The starting design is a 120-residue nanobody modelled against a largely helical surface of a bacterial mRNA interferase toxin of the RelE/StbE family, part of a type II toxin-antitoxin system.

Target sequence: MRQSVFTNKFRKDYKLCAKRGWRLGRLQNAIRLIENDADVPDALRPHKLAGAYSGYWECHIAPDWLLIYWLDDEANTVVFERTGSHADLFG

Starting nanobody: QVQLQESGGGLVQAGGSLRLSCAASGSLINVDVMGWYRQAPGKQRELVAAIDFVGITDYANSVKGRFTISRDNAANTVYLQMNSLKPEDTAVYYCNVLAESPSTGLRLYWGQGTQVTVSS

Predicted structure:
């Protein structure tokens, strides 16, 4: 099991998701699964990012709800960097 | 430090009701999401219901219409009203919260679990 770390950007992002009425319980469940150091379920469609986000993972809490994180194997932590719509994160 | 205290489990006959509660205490800034998970013997722990700080809820399909989650923000307490209980609801139920504290920042916290047993 990994320890979760949440960036300041992530904290602002998820507050925005809450303001939009998005189901934060789904985000909490995704965080739990990623912390567990088990295979992330195929339903979250996890994949590695490239380019400026090389070393990061992305998964989908819902069709246009992204979760961006990276794994710090030396610290045995998962760092949750960003969450939100594609427009929020990349627009 | 943050502590979770669960209560309300027990033995009940099929068709009966139970109400679970979980109070979060300690040095807390915010309790953003509160939820209930359950784990039956030999099975994976699964989400039952969750509620955020504005009151938006999410439920597992297997409990929709039978279970109701609610929270008291002043008391940092989450409740699960469990009606029309079935033997397949038998499990240990765990409180889980996503909360901020001054010492650790944002973290997930787990309760110790409370047994719910539904006899046929």
């Amino acid at each position: 099991m990994r320890q979760s770390v949440f960036t300041n950007k992530f904290r602002k992002d998820y507050k925005l998701c809450a303001k939009r009425g998005w189901r934060l319980g789904r985000l909490q469940n995704a965080i739990r699964l990623i912390e567990n150091d088990a295979d992330v379920p195929d339903a979250l469609r996890p994949h590695k990012l490239a380019g400026a986000y090389s070393g990061y993972w992305e998964c989908h809490i819902a069709p246009d709800w992204l979760l961006i994180y990276w794994l710090d194997d030396e610290a045995n932590t998962v760092v949750f960097e960003r969450t939100g719509s594609h427009a929020d994160l990349f627009g | 430090q943050v502590q979770l205290q669960e209560s309300g489990g027990g033995l009940v006959q099929a068709g009966g009701s139970l109400r679970l509660s979980c109070a979060a205490s300690g040095s807390l800034i915010n309790v953003d999401v509160m939820g209930w998970y359950r784990q039956a013997p030999g099975k994976q722990r699964e989400l039952v219901a969750a509620i955020d700080f504005v009151g938006i809820t999410d439920y597992a399909n297997s409990v929709k219409g039978r279970f109701t989650i609610s929270r008291d923000n002043a008391a940092n307490t989450v409740y699960l009203q469990m009606n029309s209980l079935k033997p397949e609801d038998t499990a240990v139920y765990y409180c889980n919260v996503l909360a901020e504290s001054p010492s650790t920042g944002l973290r997930l916290y787990w309760g110790q679990g409370t047994q719910v047993t539904v006899s046929s």

Numbering is sequential along each chain and follows no antibody scheme. In the nanobody's CDR1, D32 hydrogen-bonds to target Y14 and forms a salt bridge with target K15, while V33 rests on target L24 and Q28. In CDR2, D52, F53 and I56 cover target A18, G21, R23 and L24, and D58 pairs with target R23 and R26. CDR3 reaches target F6, R11, Y14, Q28, I31, R32 and E35, and framework residues Y37 and W110 lean on target R32.

All structures and binding outcomes here are computational estimates, and none has been measured. Each trial mutates the reference, meaning the best design so far, and is compared with it.

Trial 1. What does L to M at position 98, in CDR3, do?

Prediction: Predicted affinity rises, and M98 joins the reference. Leucine only grazes target F6 and Q28, whereas methionine settles against target Y14 and I31, perhaps because its unbranched chain reaches farther. Binder Y37 also gains a hydrogen bond to target Q28, and binder R107 meets target Q3.

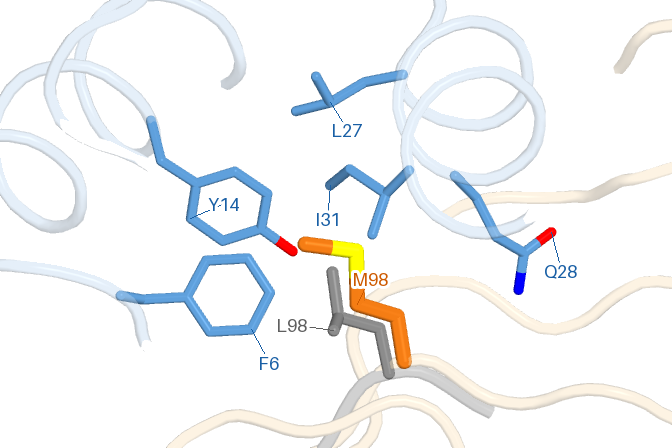
L to M at position 98 is shown with the old side chain gray, the new one orange, and target F6, Y14, L27, Q28 and I31 blue. In every panel, a dashed line is a polar contact in that particular model; the text follows the consensus of the predictions, so the two can differ.

Trial 2. How does V to I at position 33, in CDR1, fare?

Prediction: Predicted binding is far weaker. Both side chains touch target L24 and Q28. Binder M98 picks up target F6, but binder Y37 loses its bond to target Q28 and binder L108 leaves target R32. The added bulk may nudge the interface out of register.

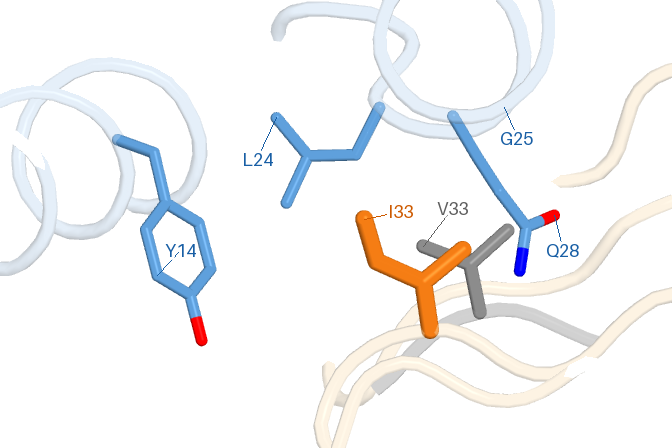
V to I at position 33 appears with target Y14, L24, G25 and Q28.

Trial 3. What follows from N to Y at position 96, in CDR3?

Prediction: The mutation is predicted to be severely damaging. Asparagine hydrogen-bonds to target Q28 through both backbone and side chain, while the tyrosine variant cannot be placed reliably. A large ring probably does not fit where the small amide sits.

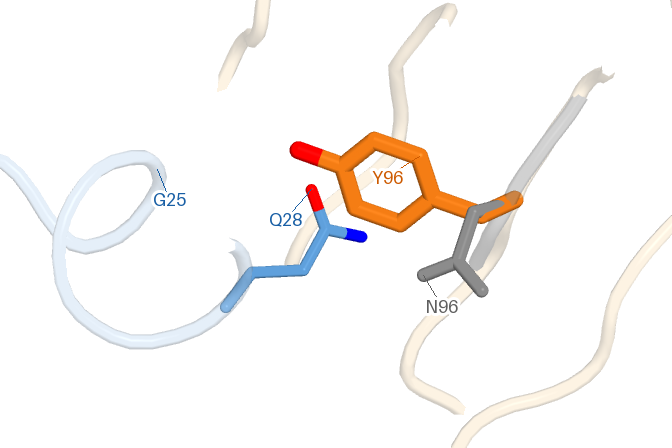
N to Y at position 96 is overlaid on the reference pose, beside target G25 and Q28.

Trial 4. What is the effect of L to I at position 108, in CDR3?

Prediction: Predicted affinity is lower. The side chain keeps target I31 but trades target R32 for F6. Binder Y37 and the backbone of binder N96 lose their bonds to target Q28, and binder M98 leaves target I31. Branching nearer the backbone may shift the loop.

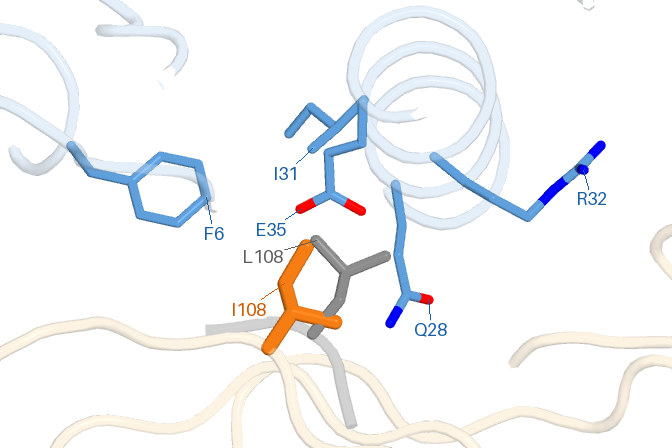
L to I at position 108 is drawn with target F6, Q28, I31, R32 and E35.

Trial 5. What happens with D to Y at position 58, in CDR2?

Prediction: Predicted affinity falls sharply. The salt bridges to target R23 and R26 disappear, and the nanobody sits differently, with tyrosine against target L33. This suggests that the negative charge helps set the binding orientation.

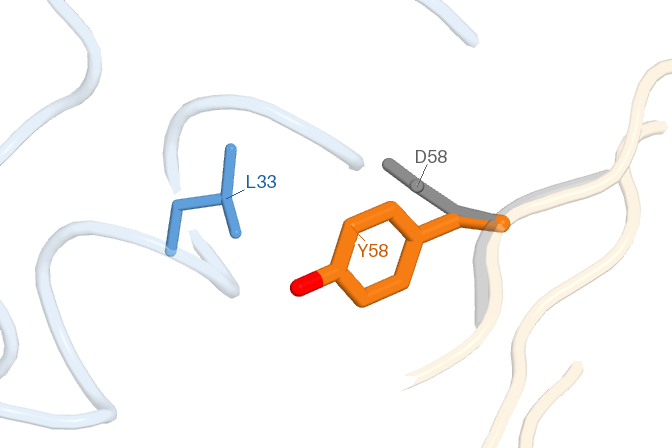
D to Y at position 58 appears beside target L33, with the earlier binder overlaid on the variant's pose.

Trial 6. How does R to Q at position 107, in CDR3, compare?

Prediction: This variant is expected to be a much weaker binder. Arginine lies against target Q3 and hydrogen-bonds to it. With the shorter, neutral glutamine, no dependable arrangement emerges, so the cause remains uncertain.

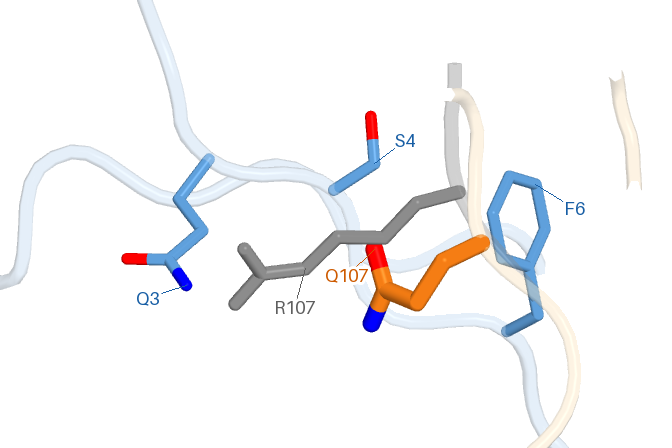
R to Q at position 107 is shown with target Q3, S4 and F6.

Trial 7. What comes of I to E at position 56, in CDR2?

Prediction: Predicted affinity is far lower. Isoleucine rests on target G21 and R23, and the glutamate variant finds no convincing placement. Despite the nearby arginine, a carboxylate may be poorly suited to lying against this loop's backbone.

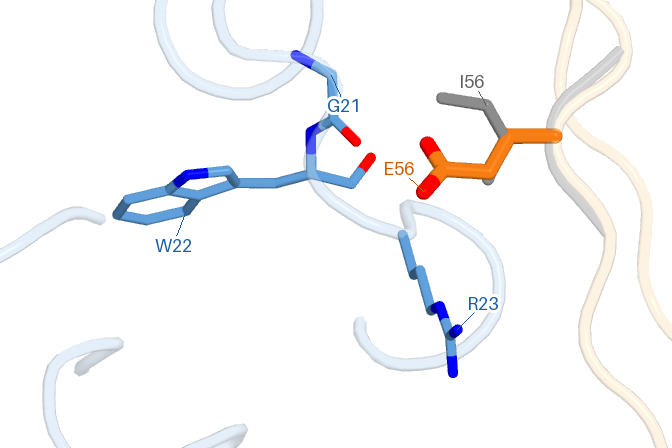
I to E at position 56 is overlaid on the reference pose, beside target G21, W22 and R23.

Trial 8. What does V to I at position 97, in CDR3, change?

Prediction: The mutation is predicted to be advantageous, and the reference now carries I97 with M98. Either side chain only brushes target Q28, so the contacts do not explain the gain.

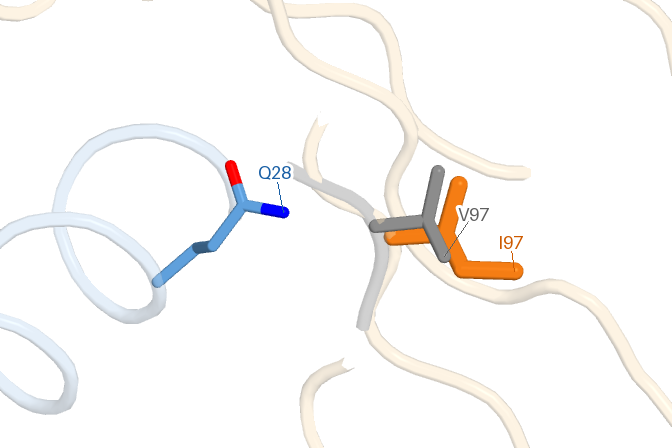
V to I at position 97 appears with target Q28.

Trial 9. With I97 present, how does L to I at position 108 fare?

Prediction: Predicted binding is again weaker. Isoleucine keeps target I31 but lets go of target R32, which also loses its bond to the backbone of binder R45. Binder Y37 switches its hydrogen bond from target Q28 to N29, and binder N96 loses its backbone bond to target Q28, although binder M98 now touches that residue. Leucine's shape seems to matter in both backgrounds.

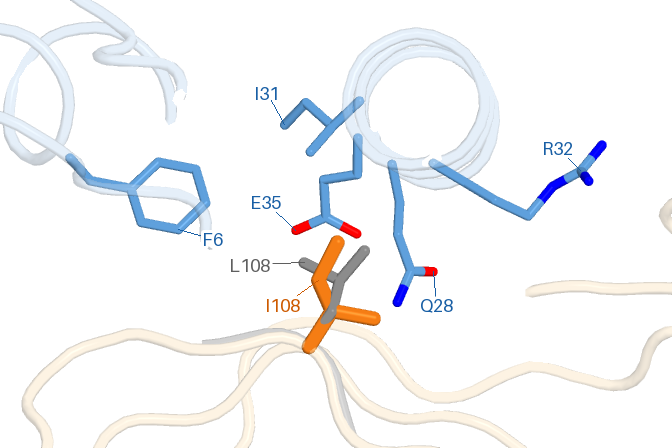
L to I at position 108 is shown among target F6, Q28, I31, R32 and E35.

Trial 10. What results from G to N at position 35, in CDR1?

Prediction: Predicted affinity falls steeply. Glycine makes only glancing contact with target Q28, and the asparagine variant has no trustworthy pose. There may be little room for a side chain here.

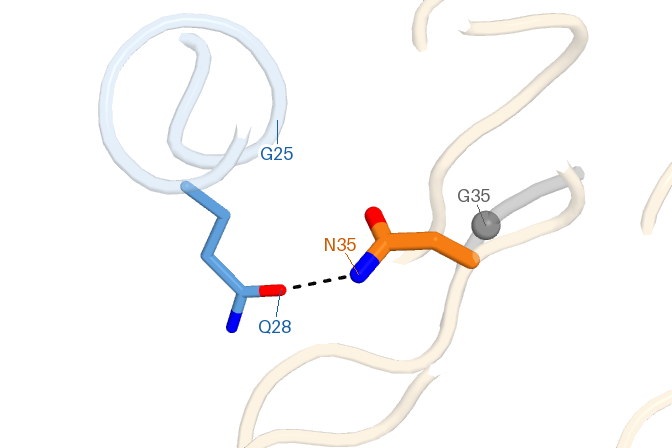
G to N at position 35 is drawn with target G25 and Q28.

Trial 11. What about L to D at position 108?

Prediction: Predicted binding is much weaker. Leucine lies against target I31 and R32, whereas aspartate leaves the complex poorly defined. The site appears to need nonpolar packing more than a charge partner for the arginine.

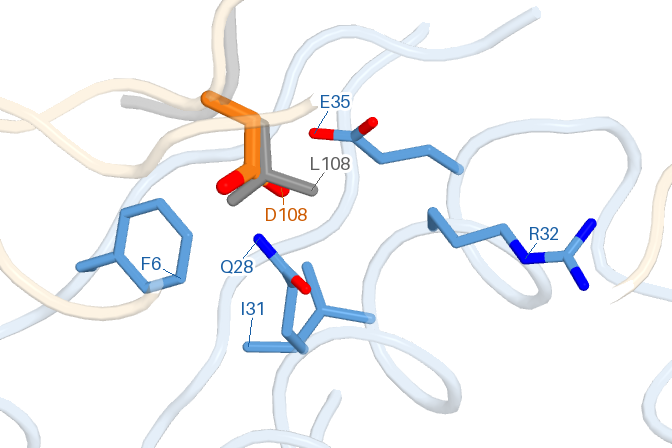
L to D at position 108 is overlaid on the reference pose, with target F6, Q28, I31, R32 and E35.

Trial 12. What comes of I to N at position 56?

Prediction: Predicted affinity is higher, and N56 joins I97 and M98 in the reference. Asparagine keeps the contacts with target G21 and R23 and adds hydrogen bonds to the backbone of target A18 and W22. An amide can donate hydrogen bonds, unlike charged glutamate, which may explain their different outcomes. Nearby, binder D52 bonds to the backbone of target L24, binder F53 reaches target K15, and binder V54 meets target A18.

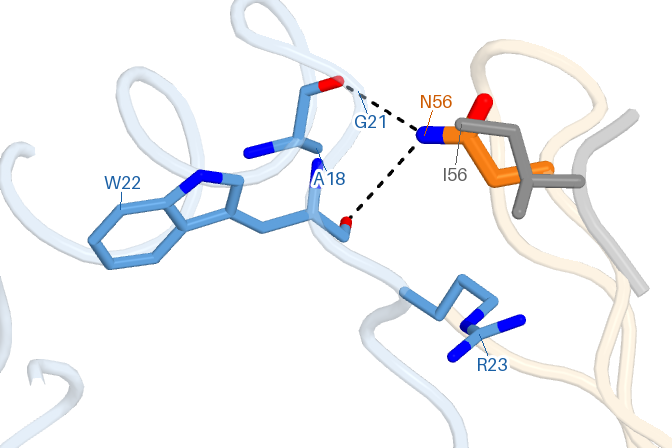
I to N at position 56 appears with target A18, G21, W22 and R23.

Trial 13. How does R to M at position 107 compare?

Prediction: The variant is expected to be a weaker binder. In this reference arginine merely skims target F6, as does methionine, so direct contacts leave the loss unexplained.

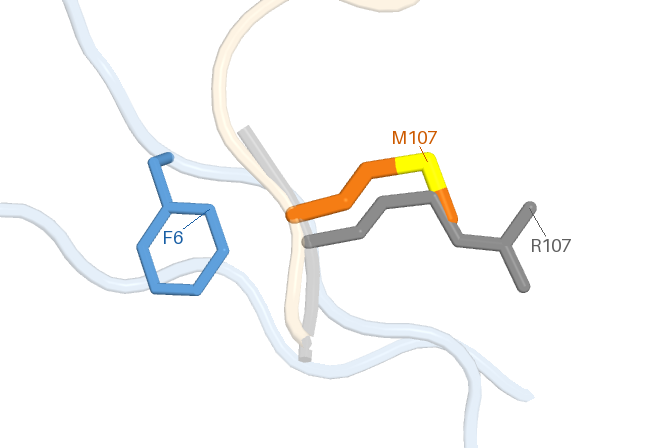
R to M at position 107 is shown beside target F6.

Trial 14. What does A to L at position 50, in CDR2, do?

Prediction: The mutation is predicted to be highly damaging. Alanine scarcely reaches target G25 and Q28, while leucine presses on both and on target L24. Binder L47 moves from target N29 to G25, which binder D58 also engages, but binder V33 loses target L24 and binder Y37 its bond to target Q28. The larger residue seems to make new contacts by displacing more useful ones.

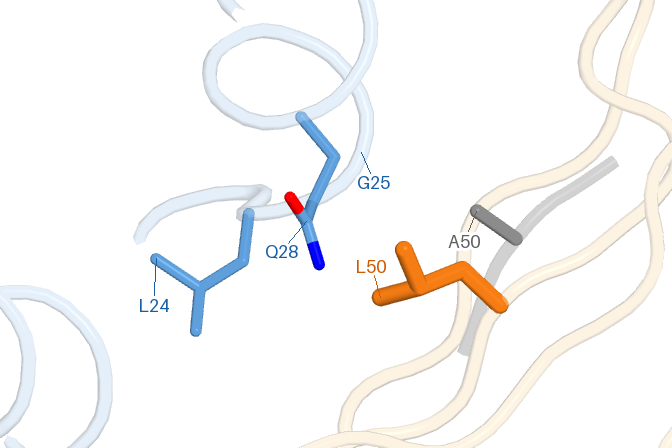
A to L at position 50 is drawn with target L24, G25 and Q28.

Trial 15. What follows from V to L at position 33?

Prediction: Predicted affinity falls. Leucine keeps target L24 and Q28 and adds target G25. Binder L47 shifts from target N29 to G25 and binder V54 gains target K19, but target L24 loses its backbone bond to binder D52 and its contact with binder F53. As with isoleucine, extra volume probably disturbs the neighbours.

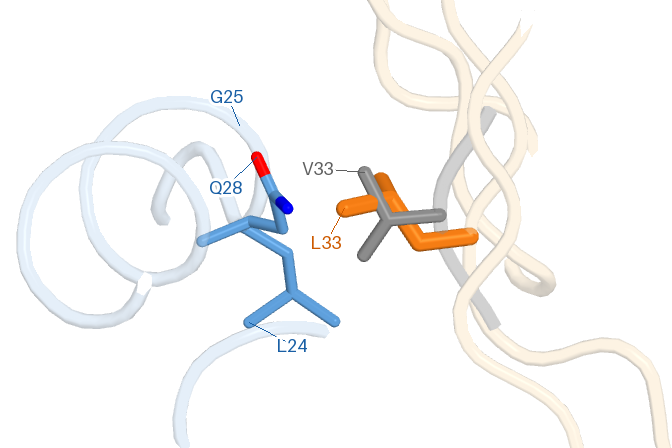
V to L at position 33 appears with target L24, G25 and Q28.

Trial 16. What is the effect of M to V at position 98?

Prediction: Predicted affinity is much lower. Methionine spans target Y14 and I31, and with valine the nanobody's position becomes uncertain. A short, branched chain likely cannot cover that distance.

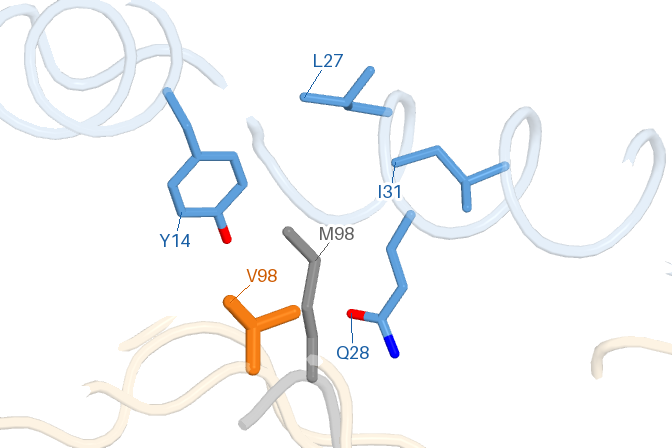
M to V at position 98 is shown with target Y14, L27, Q28 and I31.

Trial 17. How does V to G at position 33 fare?

Prediction: A far weaker binder is expected. Glycine removes the side chain that sits on target L24 and Q28, and no reliable complex results. Lost packing or a looser backbone could be responsible.

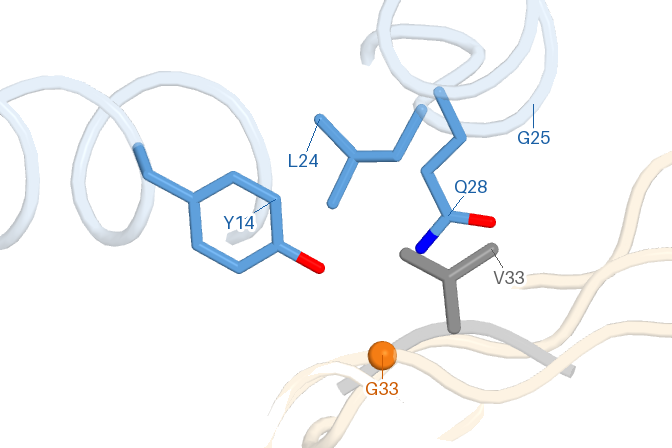
V to G at position 33 is drawn with target Y14, L24, G25 and Q28.

Trial 18. What happens with F to E at position 53, in CDR2?

Prediction: Predicted binding is far weaker. Phenylalanine covers target K15, A18 and L24, while glutamate makes no lasting contact, even with the lysine. Binder D52 and N56 lose their bonds to the backbone of target L24 and W22, respectively, and binder V54 leaves target A18. The ring plausibly holds CDR2 against this surface.

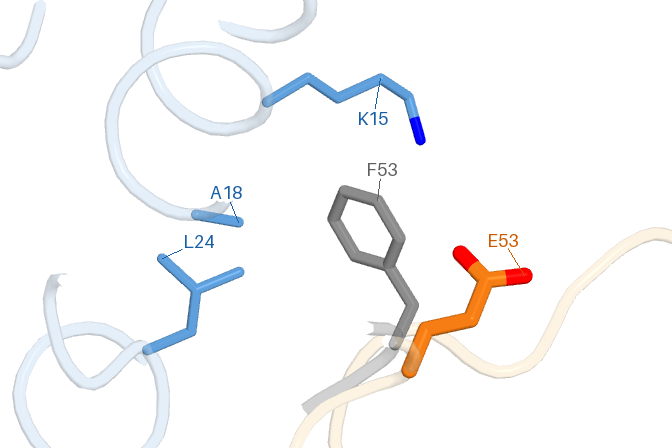
F to E at position 53 appears with target K15, A18 and L24.

The best design overall combines L to M at position 98, V to I at position 97 and I to N at position 56. Its predicted binding is far stronger than the starting design's, and its interface is modelled with confidence.

Final nanobody: QVQLQESGGGLVQAGGSLRLSCAASGSLINVDVMGWYRQAPGKQRELVAAIDFVGNTDYANSVKGRFTISRDNAANTVYLQMNSLKPEDTAVYYCNIMAESPSTGLRLYWGQGTQVTVSS

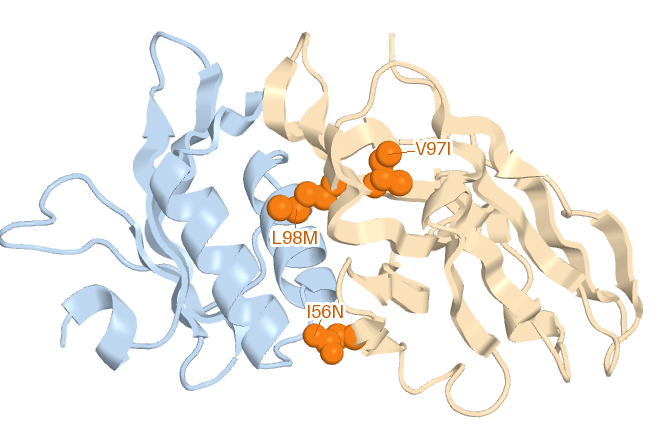
The whole final complex is shown with the target pale blue, the binder pale orange, and the side chains that differ from the start as orange spheres.

For this target, the predictions favor closely fitted nonpolar side chains on the binder: flexible M98 against target Y14 and I31, L108 against target I31 and R32, aromatic F53 over target K15, A18 and L24, and compact V33 on target L24 and Q28. Among polar groups, they favor a neutral amide at binder position 56 for the target's backbone, acidic D58 for target R23 and R26, and hydrogen bonds from binder Y37 and N96 to target Q28. Binder I97 and R107 are also preferred, for reasons the contacts do not settle.

The predictions argue against added bulk at binder positions 33, 35, 50 and 96, all near target Q28, and against removing the side chain at 33. They also disfavor branching close to the backbone at 98 or 108, and acidic residues at 53, 56 or 108, even though each of those lies beside a positive charge on the target.